The binder covers a patch of β-sheet on CyaY, an iron-sulfur cluster assembly protein from Paraferrimonas. A tryptophan lies on this surface beside a run of small alanine, serine and glycine residues, while a leucine, a histidine and an arginine offer further holds. The binder is a helical miniprotein of 70 residues.

Target sequence: MTDSEFHQVADDFMNRVEHAIDSNELDIDVDRSGNVMTLEFDDGGQLVLNKQEPLHELWLASKLGASHYQYRGDNKDWFDERNQITLDVVLIDMVDKLSGEALDLS

Starting binder sequence: RSLAAAFRAEGVDEAAARALEEGGFLDDPRFIRAAPRGLRRFIRILVGDDDEAYRRFVRVLDEYLRRRRR

Predicted starting complex, target first:
């Protein structure tokens, strides 16, 4: 995977997240600056998704925990090998726990 | 000596250190060296507004990275 390919698939995922928040009118403030996407909730809590170019990974953190994901070209998803779970599932769960909002990434 | 062991020896915020360790960020020097700013950002998120806890983590991290540059 090239750096250009990494940014393409990572930005596509971040675009999906932002679109889902906007189109469902969720009460979540979205900021994107360089490699960092931040979701801010009503109580001031934050969820951060980082592009890590040297590793071709997406890194996820909130007060609930931290994890990292590699892109699977065959599945077209981001996967945490350590915990055997997709980024979609974890992100939906974290947004639910941090805000009560239902994030629909389908 | 691993970064996880260094954090434990210094008595940093245990919940935050555990979150990083369970996430798999502390076991592989490649993660630590490849994205130190990302790791600092995650430390800030995990400790929240506690500036002293943040400084303690960063001090240990900086010491760890200094030793491995040589």
């Amino acid at each position: 995977m090239t750096d250009s390919e990494f940014h393409q698939v990572a930005d596509d995922f971040m675009n999906r997240v932002e679109h889902a928040i906007d189109s469902n009118e969720l009460d979540i403030d979205v900021d994107r600056s360089g490699n960092v996407m931040t979701l801010e909730f009503d109580d001031g809590g934050q969820l951060v998704l980082n592009k890590q170019e040297p590793l071709h990974e997406l890194w996820l953190a909130s007060k609930l925990g931290a994890s990292h994901y590699q892109y699977r070209g065959d599945n077209k998803d981001w996967f945490d090998e350590r915990n055997q779970i997709t980024l979609d599932v974890v992100l939906i769960d974290m947004v639910d726990k941090l805000s009560g909002e239902a994030l629909d990434l389908s | 000596r691993s970064l996880a062991a260094a954090f434990r020896a210094e008595g940093v915020d245990e919940a935050a250190a555990r979150a990083l360790e369970e996430g798999g960020f502390l076991d592989d020097p490649r993660f630590i060296r490849a994205a130190p700013r990302g790791l600092r950002r995650f430390i800030r998120i995990l400790v929240g507004d506690d500036d002293e806890a943040y400084r303690r983590f960063v001090r240990v991290l900086d010491e760890y990275l200094r030793r491995r540059r040589r």

At the start, the binder's Phe25, Phe31, Ala35 and Phe42 gather around target Trp59. The binder's fourth helix lies across the sheet, and its Glu21, Glu22 and Asp27 engage target Arg82. All structures and outcomes here come from computational prediction, with no laboratory measurement behind them. Each mutant is made from, and compared with, the best design so far, called the incumbent. Replacements always refer to the binder.

## Mutant 1: R41L/I45M

Both replacements sit in helix 4, where Arg41 rests against target Val36 and Ile45 covers target Val48, Ala61 and Ser62. The mutant underperforms in silico.

Leu41 adds target Asn50, but Met45 trades target Ala61 and Ser62 for Gln46, and binder Leu46 loses target Gly65. A long, flexible methionine may seat this part of the helix less well than a compact, branched side chain.

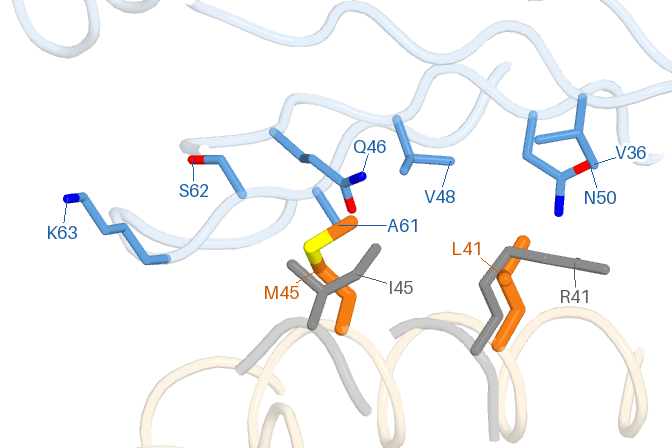
I45M and R41L, with old side chains in gray, new ones in orange and target residues, including Val36, Gln46 and Val48, in blue. Only one of the repeated predictions is pictured each time, with dashes for its possible hydrogen bonds; the text counts only contacts that most of the models share.

## Mutant 2: F42L/I45V

Two hydrophobic residues of helix 4 shrink: Phe42, which spans target Trp59, Leu60, Ala61 and Ala66, and Ile45, a turn further along over target Val48. The modelled interface improves, and this mutant becomes the incumbent.

Leu42 keeps only Trp59 and Ala66 of the target, while Val45 retains all the partners of the isoleucine. Smaller side chains perhaps let the helix settle more comfortably on the sheet, although the effects of the two cannot be separated.

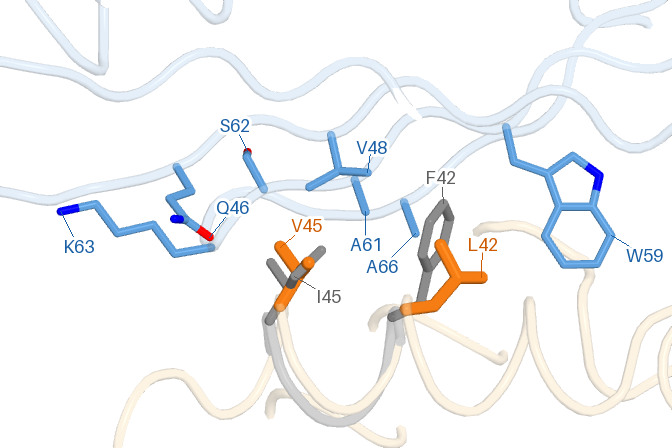
F42L and I45V beside target Val48, Trp59, Ala61, Ser62 and Ala66.

## Mutant 3: E22D/F57M

Glu22, in helix 2, makes a backbone hydrogen bond to target Arg82, whereas Phe57, in helix 5, has no lasting contact with the target. The pair of replacements is predicted to be advantageous, and both are carried forward.

Asp22 makes the same backbone bond and Met57 stays off the interface, so the contacts do not explain the gain.

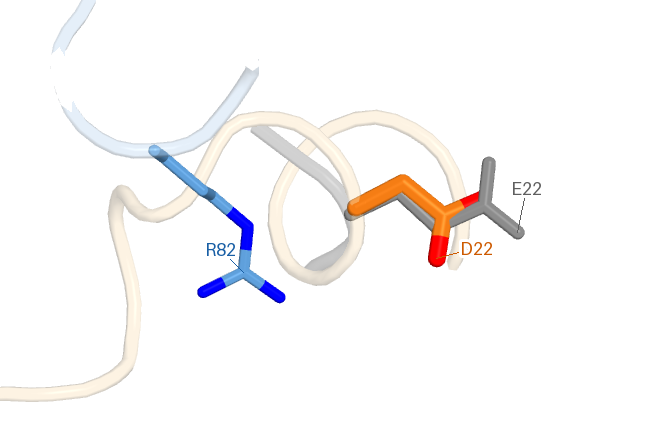
E22D next to target Arg82.

## Mutant 4: G23F/L42E

Gly23 in helix 2 only grazes target Ala66, Ser67, His68 and Arg82, and Leu42 lies against target Trp59 and Ala66. With phenylalanine and glutamate in their places, the modelled interface deteriorates sharply.

No reliable bound arrangement emerges. Burying a carboxylate against a nonpolar patch is probably costly, and a ring may not fit where glycine sits. Either could be enough.

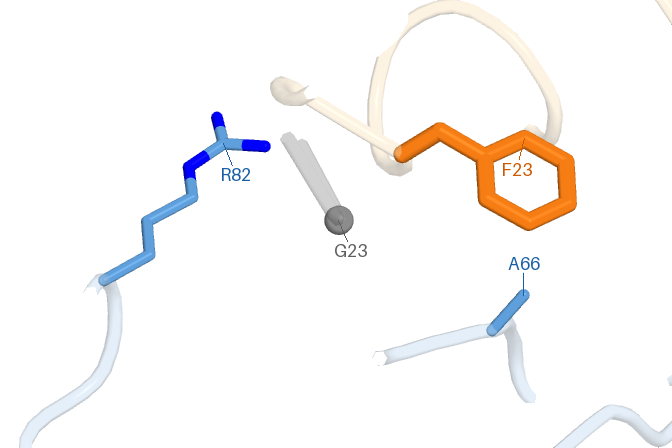
G23F with target Ala66 and Arg82.

## Mutant 5: G38Y/L46F

Aromatic rings enter helix 4 at Gly38, which skims target Gln52 and Trp59, and at Leu46, which sits on target Gly65. The combination is predicted to be severely damaging.

The binder's placement becomes too uncertain to read contacts from. One plausible explanation is that the helix runs too close to the sheet to accommodate the extra bulk.

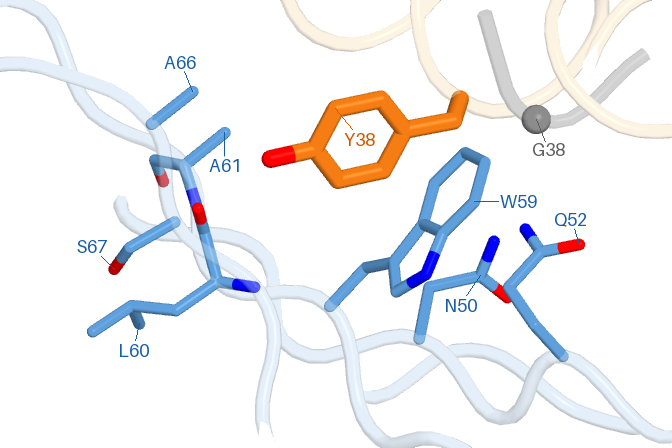
G38Y among target residues including Asn50, Gln52 and Trp59.

## Mutant 6: D22E/G23K

Asp22, bonded through its backbone to target Arg82, reverts to glutamate, and its lightly touching neighbour Gly23 becomes lysine. In silico, this mutant underperforms the incumbent by a wide margin.

Lys23 reaches target Ala66 and Asn83 and makes a backbone hydrogen bond to target His68. Glu22 keeps its bond to target Arg82, but binder Glu21 loses its own. Making room for a side chain at position 23 may displace helix 2.

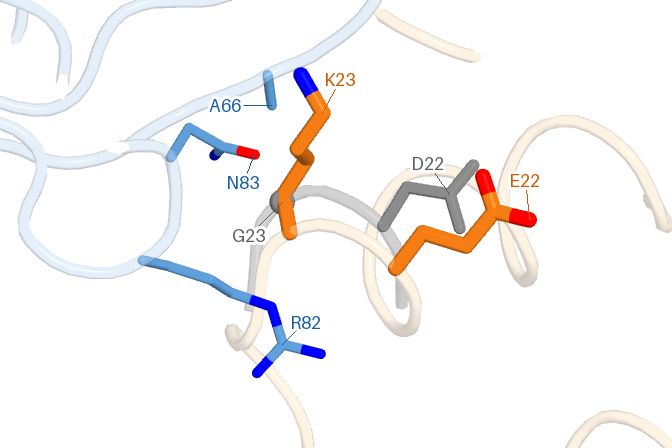
G23K and D22E near target Ala66, Arg82 and Asn83.

## Mutant 7: F31L/R33L/R40K/R41I

In the incumbent, Phe31 of helix 3 touches target Leu55, Glu57, Trp59 and His68, and Arg41 meets target Val36. Binder Arg33 and Arg40 have no consistent partner on the target. The mutant outperforms the incumbent in silico and takes over, with all four replacements.

Leu31 now concentrates on target Trp59, Ile41 only brushes the sheet, and Leu33 and Lys40 remain out of contact. Leucine may fit beside the tryptophan more easily than a rigid ring does, but the gain belongs to the whole group.

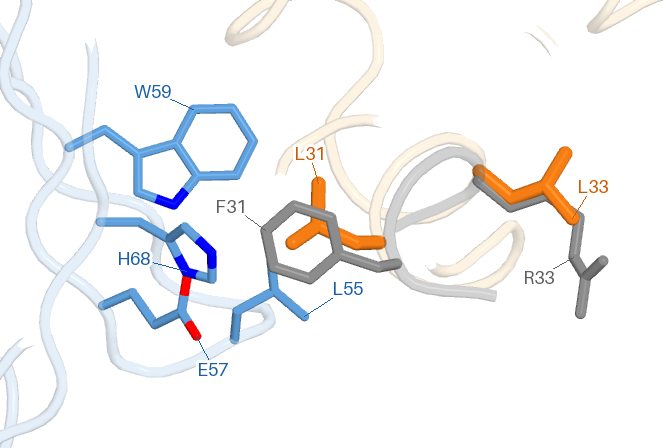
F31L and R33L with target Leu55, Glu57, Trp59 and His68.

## Mutant 8: A34G/G38D/L42M/V45F

Ala34 of helix 3 leans on target Leu55. In helix 4, Gly38 lies near target Asn50, Gln52 and Trp59, Leu42 presses on that tryptophan, and Val45 covers target Val48, Ala61 and Ser62. Replacing all four is predicted to be damaging.

The new contacts look attractive: Asp38 hydrogen-bonds to target Asn50 and Gln52, while Met42 and Phe45 spread further over the sheet. However, Gly34 gives up target Leu55, and binder Leu39 comes off target Trp59. The wider footprint may come at the expense of the central packing.

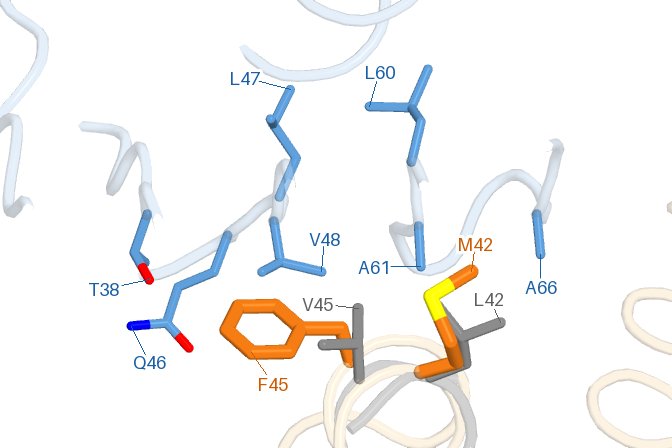
V45F and L42M over target Thr38, Gln46, Val48, Leu60 and Ala61.

## Mutant 9: E21L/F25D/G38I/L39V

Phe25 reaches from a binder loop onto target Trp59, Ala66, Ser67 and His68. It changes together with Glu21, a backbone partner of target Arg82, and with Gly38 and Leu39, which respectively skim and rest on target Trp59. The modelled interface deteriorates badly.

The prediction does not settle on a binding mode. Exchanging a well-packed ring for a small charged group is a likely cause, though crowding at position 38 could contribute.

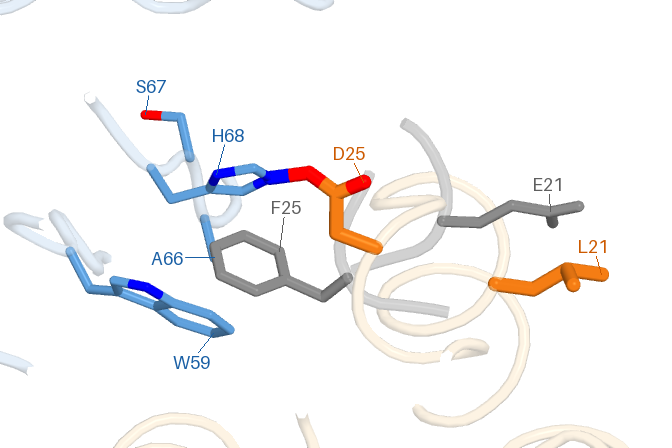
F25D and E21L with target Trp59, Ala66, Ser67 and His68.

## Mutant 10: D22E/F25T/A35M/L46H

These replacements span the site: Asp22 bonds to target Arg82, the loop residues Phe25 and Ala35 flank target Trp59, and Leu46 covers target Gly65. The mutant underperforms heavily in silico.

It cannot be placed on the target with confidence. Threonine and histidine are more polar than the residues they replace, so lost hydrophobic packing is a reasonable guess.

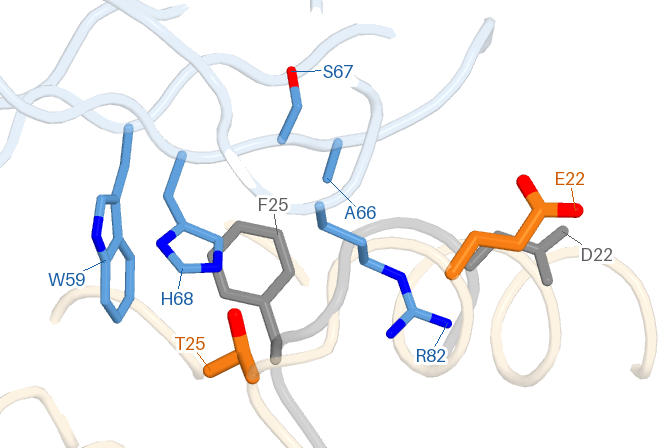
F25T and D22E, with the mutant laid onto the earlier design's pose, beside target Trp59, His68 and Arg82.

## Mutant 11: L39F/L42F

Leu39 and Leu42, the helix 4 residues that press on target Trp59, both become phenylalanine. The modelled interface deteriorates.

Phe39 still meets the tryptophan, Phe42 regains the wider reach it has in the starting design, and binder Leu31 picks up target His68. Together with mutant 2, this suggests that leucine suits position 42 better despite touching less, although neither mutant changes that position alone.

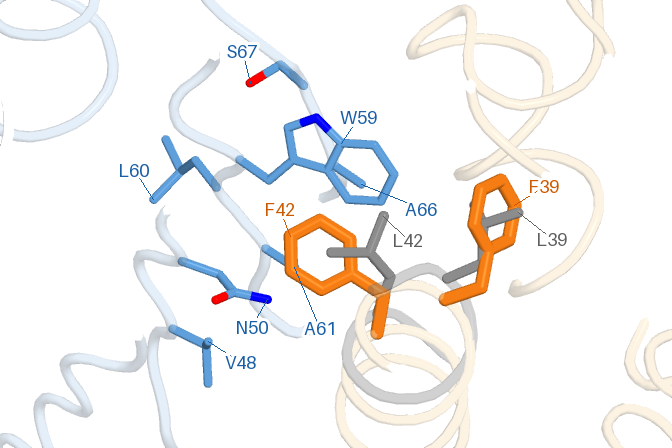
L42F and L39F around target Trp59, Leu60, Ala61 and Ala66.

## Mutant 12: F25W/L39A/L42A/L46F

Here bulk is redistributed. Leu39 and Leu42 on target Trp59 shrink, while Phe25, against target Trp59 and His68, and Leu46, on target Gly65, grow. The set is predicted to be highly damaging.

There is no dependable pose to inspect. The alanines probably leave the target's tryptophan poorly covered, and larger rings elsewhere are unlikely to fill the same space.

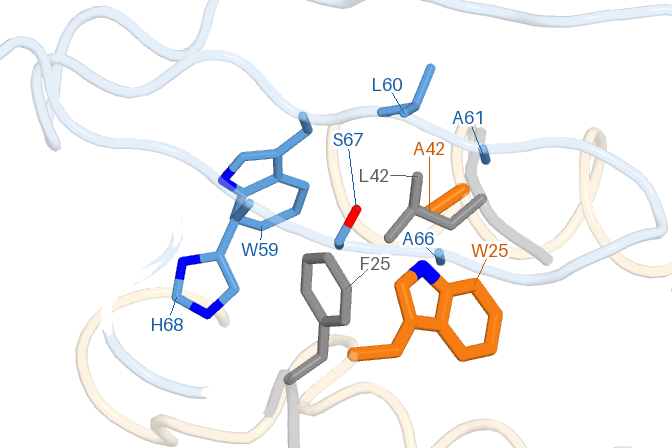
F25W and L42A, with the mutant superimposed on the earlier design's pose, near target Trp59, Ala61, Ala66 and His68.

## Mutant 13: E21D/I41V/L42T/L46Y

Glu21 bonds to target Arg82, Ile41 lightly touches target Val36, Val48 and Asn50, and Leu42 and Leu46 sit on target Trp59 and Gly65 respectively. With these four replaced, the design underperforms markedly in silico.

Tyr46 hydrogen-bonds to the backbone of target Ser62, Lys63 and Gly65, and Val41 settles on target Val48. Yet Thr42 leaves target Trp59 for Ala61, and Asp21 hardly reaches target Arg82. The new polar bonds apparently cannot repay those losses, perhaps because they must compete with water.

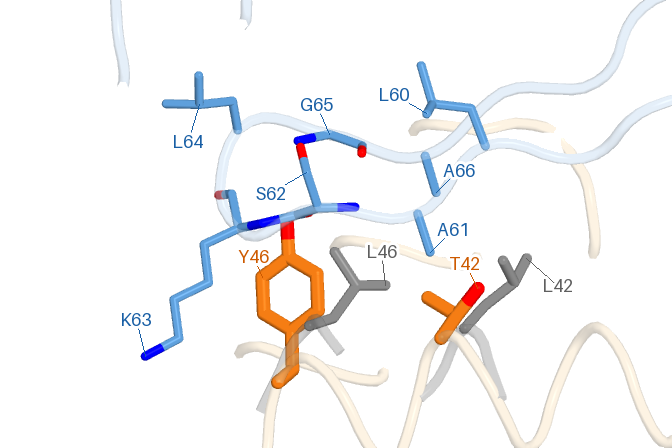
L46Y and L42T along target Ala61, Ser62, Lys63 and Gly65.

## Mutant 14: G24E/L39A

The loop residue Gly24, in faint contact with target His68 and Arg82, gains an acidic side chain, and Leu39 on target Trp59 is trimmed. The modelled interface deteriorates steeply.

Glu24 forms a salt bridge with target Arg82, but binder Asp27 and Glu21 both lose their links to that arginine. The new acid seems to displace the existing partners. Meanwhile, Ala39 scarcely reaches the tryptophan, which may matter as much.

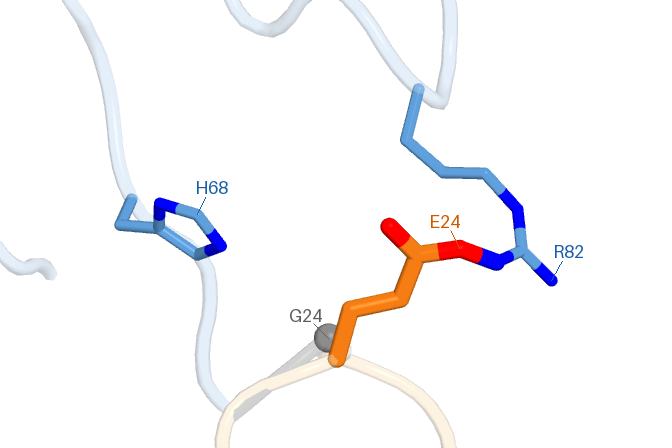
G24E beside target His68 and Arg82.

## Mutant 15: E21R/L31E/A35M/G38E

Leu31 and Ala35 both rest on target Trp59, Gly38 passes close to it, and Glu21 holds target Arg82 through its backbone. The four replacements are predicted to be strongly damaging.

Arg21 preserves the backbone bond, and Met35 spreads over target Gln52, Pro54, Leu55 and Trp59. Glu31 shifts from the tryptophan to target Leu55, which binder Ala34 no longer touches, and Glu38 lies against target Gln52 and Trp59. Two carboxylates in this largely nonpolar area probably pay a high price for shedding water.

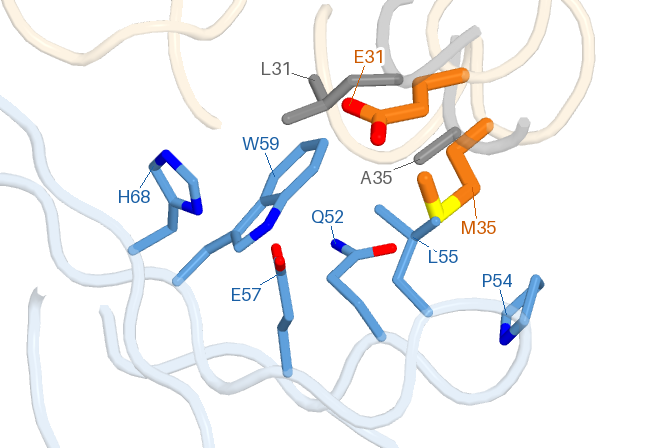
A35M and L31E with target Gln52, Pro54, Leu55 and Trp59.

## Mutant 16: D22E/G23S

Asp22, at target Arg82, again becomes glutamate, while Gly23, just within reach of target Ala66 to His68, takes a small serine. The mutant underperforms greatly in silico.

Ser23 meets target Ala66 and, as with lysine, binder Glu21 loses its bond to target Arg82. Even a small side chain may be too much here. Glu22 coexists with that bond in the starting design, which points toward position 23 without isolating it.

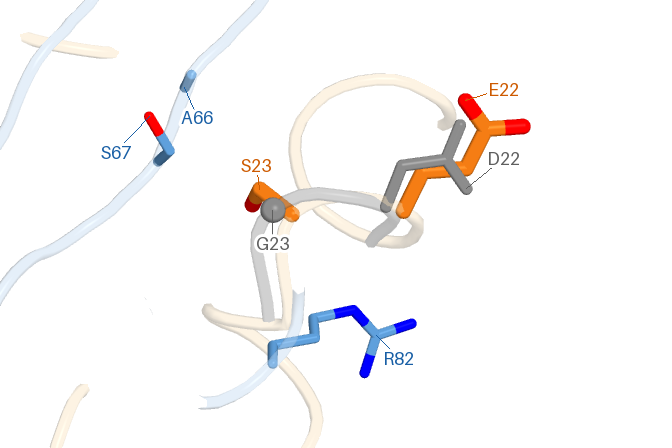
G23S and D22E by target Ala66, Ser67 and Arg82.

## Mutant 17: F25L/L31F

Two binder residues exchange identities: Phe25, on target Trp59, Ala66, Ser67 and His68, and Leu31, on target Trp59. The swap is predicted to be damaging.

Leu25 keeps the same partners, while Phe31 touches target Leu55 and His68 instead of the tryptophan. Composition is unchanged, so placement appears to matter, with the ring more useful at position 25.

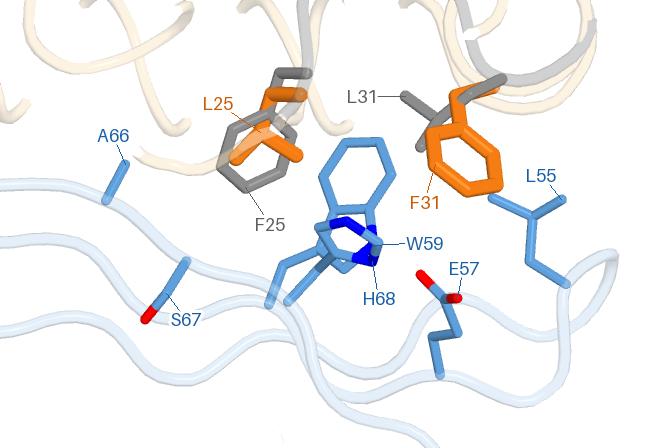
F25L and L31F around target Leu55, Trp59, Ala66 and His68.

## What the target asks of a binder

The best design overall is mutant 7, which carries E22D/F31L/R33L/R40K/R41I/F42L/I45V/F57M. It far outperforms the starting design in silico, and its interface is predicted with confidence.

Final binder sequence: RSLAAAFRAEGVDEAAARALEDGGFLDDPRLILAAPRGLKILIRVLVGDDDEAYRRMVRVLDEYLRRRRR

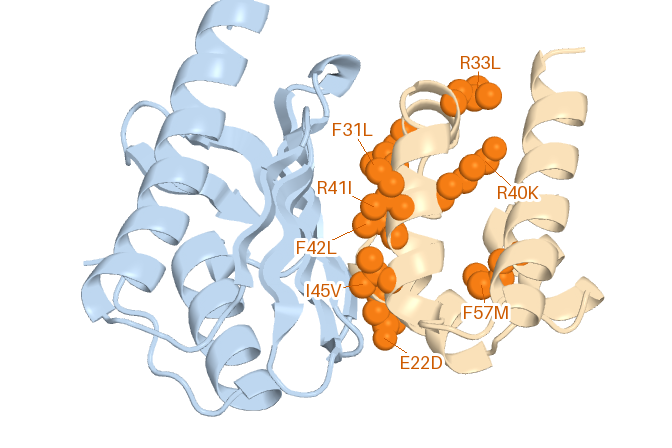
The whole final complex, with the target in pale blue, the binder in pale orange and side chains that differ from the start as orange spheres.

The predictions favor a close-fitting hydrophobic collar around target Trp59, built from binder Phe25, Leu31, Ala35, Leu39 and Leu42. Beyond it, they favor Ala34 on target Leu55, a compact Val45 over target Val48, Ala61 and Ser62, and Leu46 on target Gly65. The polar anchor is target Arg82, held by the backbone of binder Glu21 and Asp22 and by a salt bridge from Asp27.

Because every mutant combines replacements, preferences at single positions remain inferences. With that caution, the predictions favor keeping glycine at binder positions 23, 24 and 38, and avoiding charged, polar or undersized replacements in the collar and rings at 39, 42, 45 and 46. Extra contacts repeatedly fail to help the modelled interface, so on this sheet the favored binder has one well-placed phenylalanine, modest aliphatic side chains around it and an undisturbed hold on the target's arginine.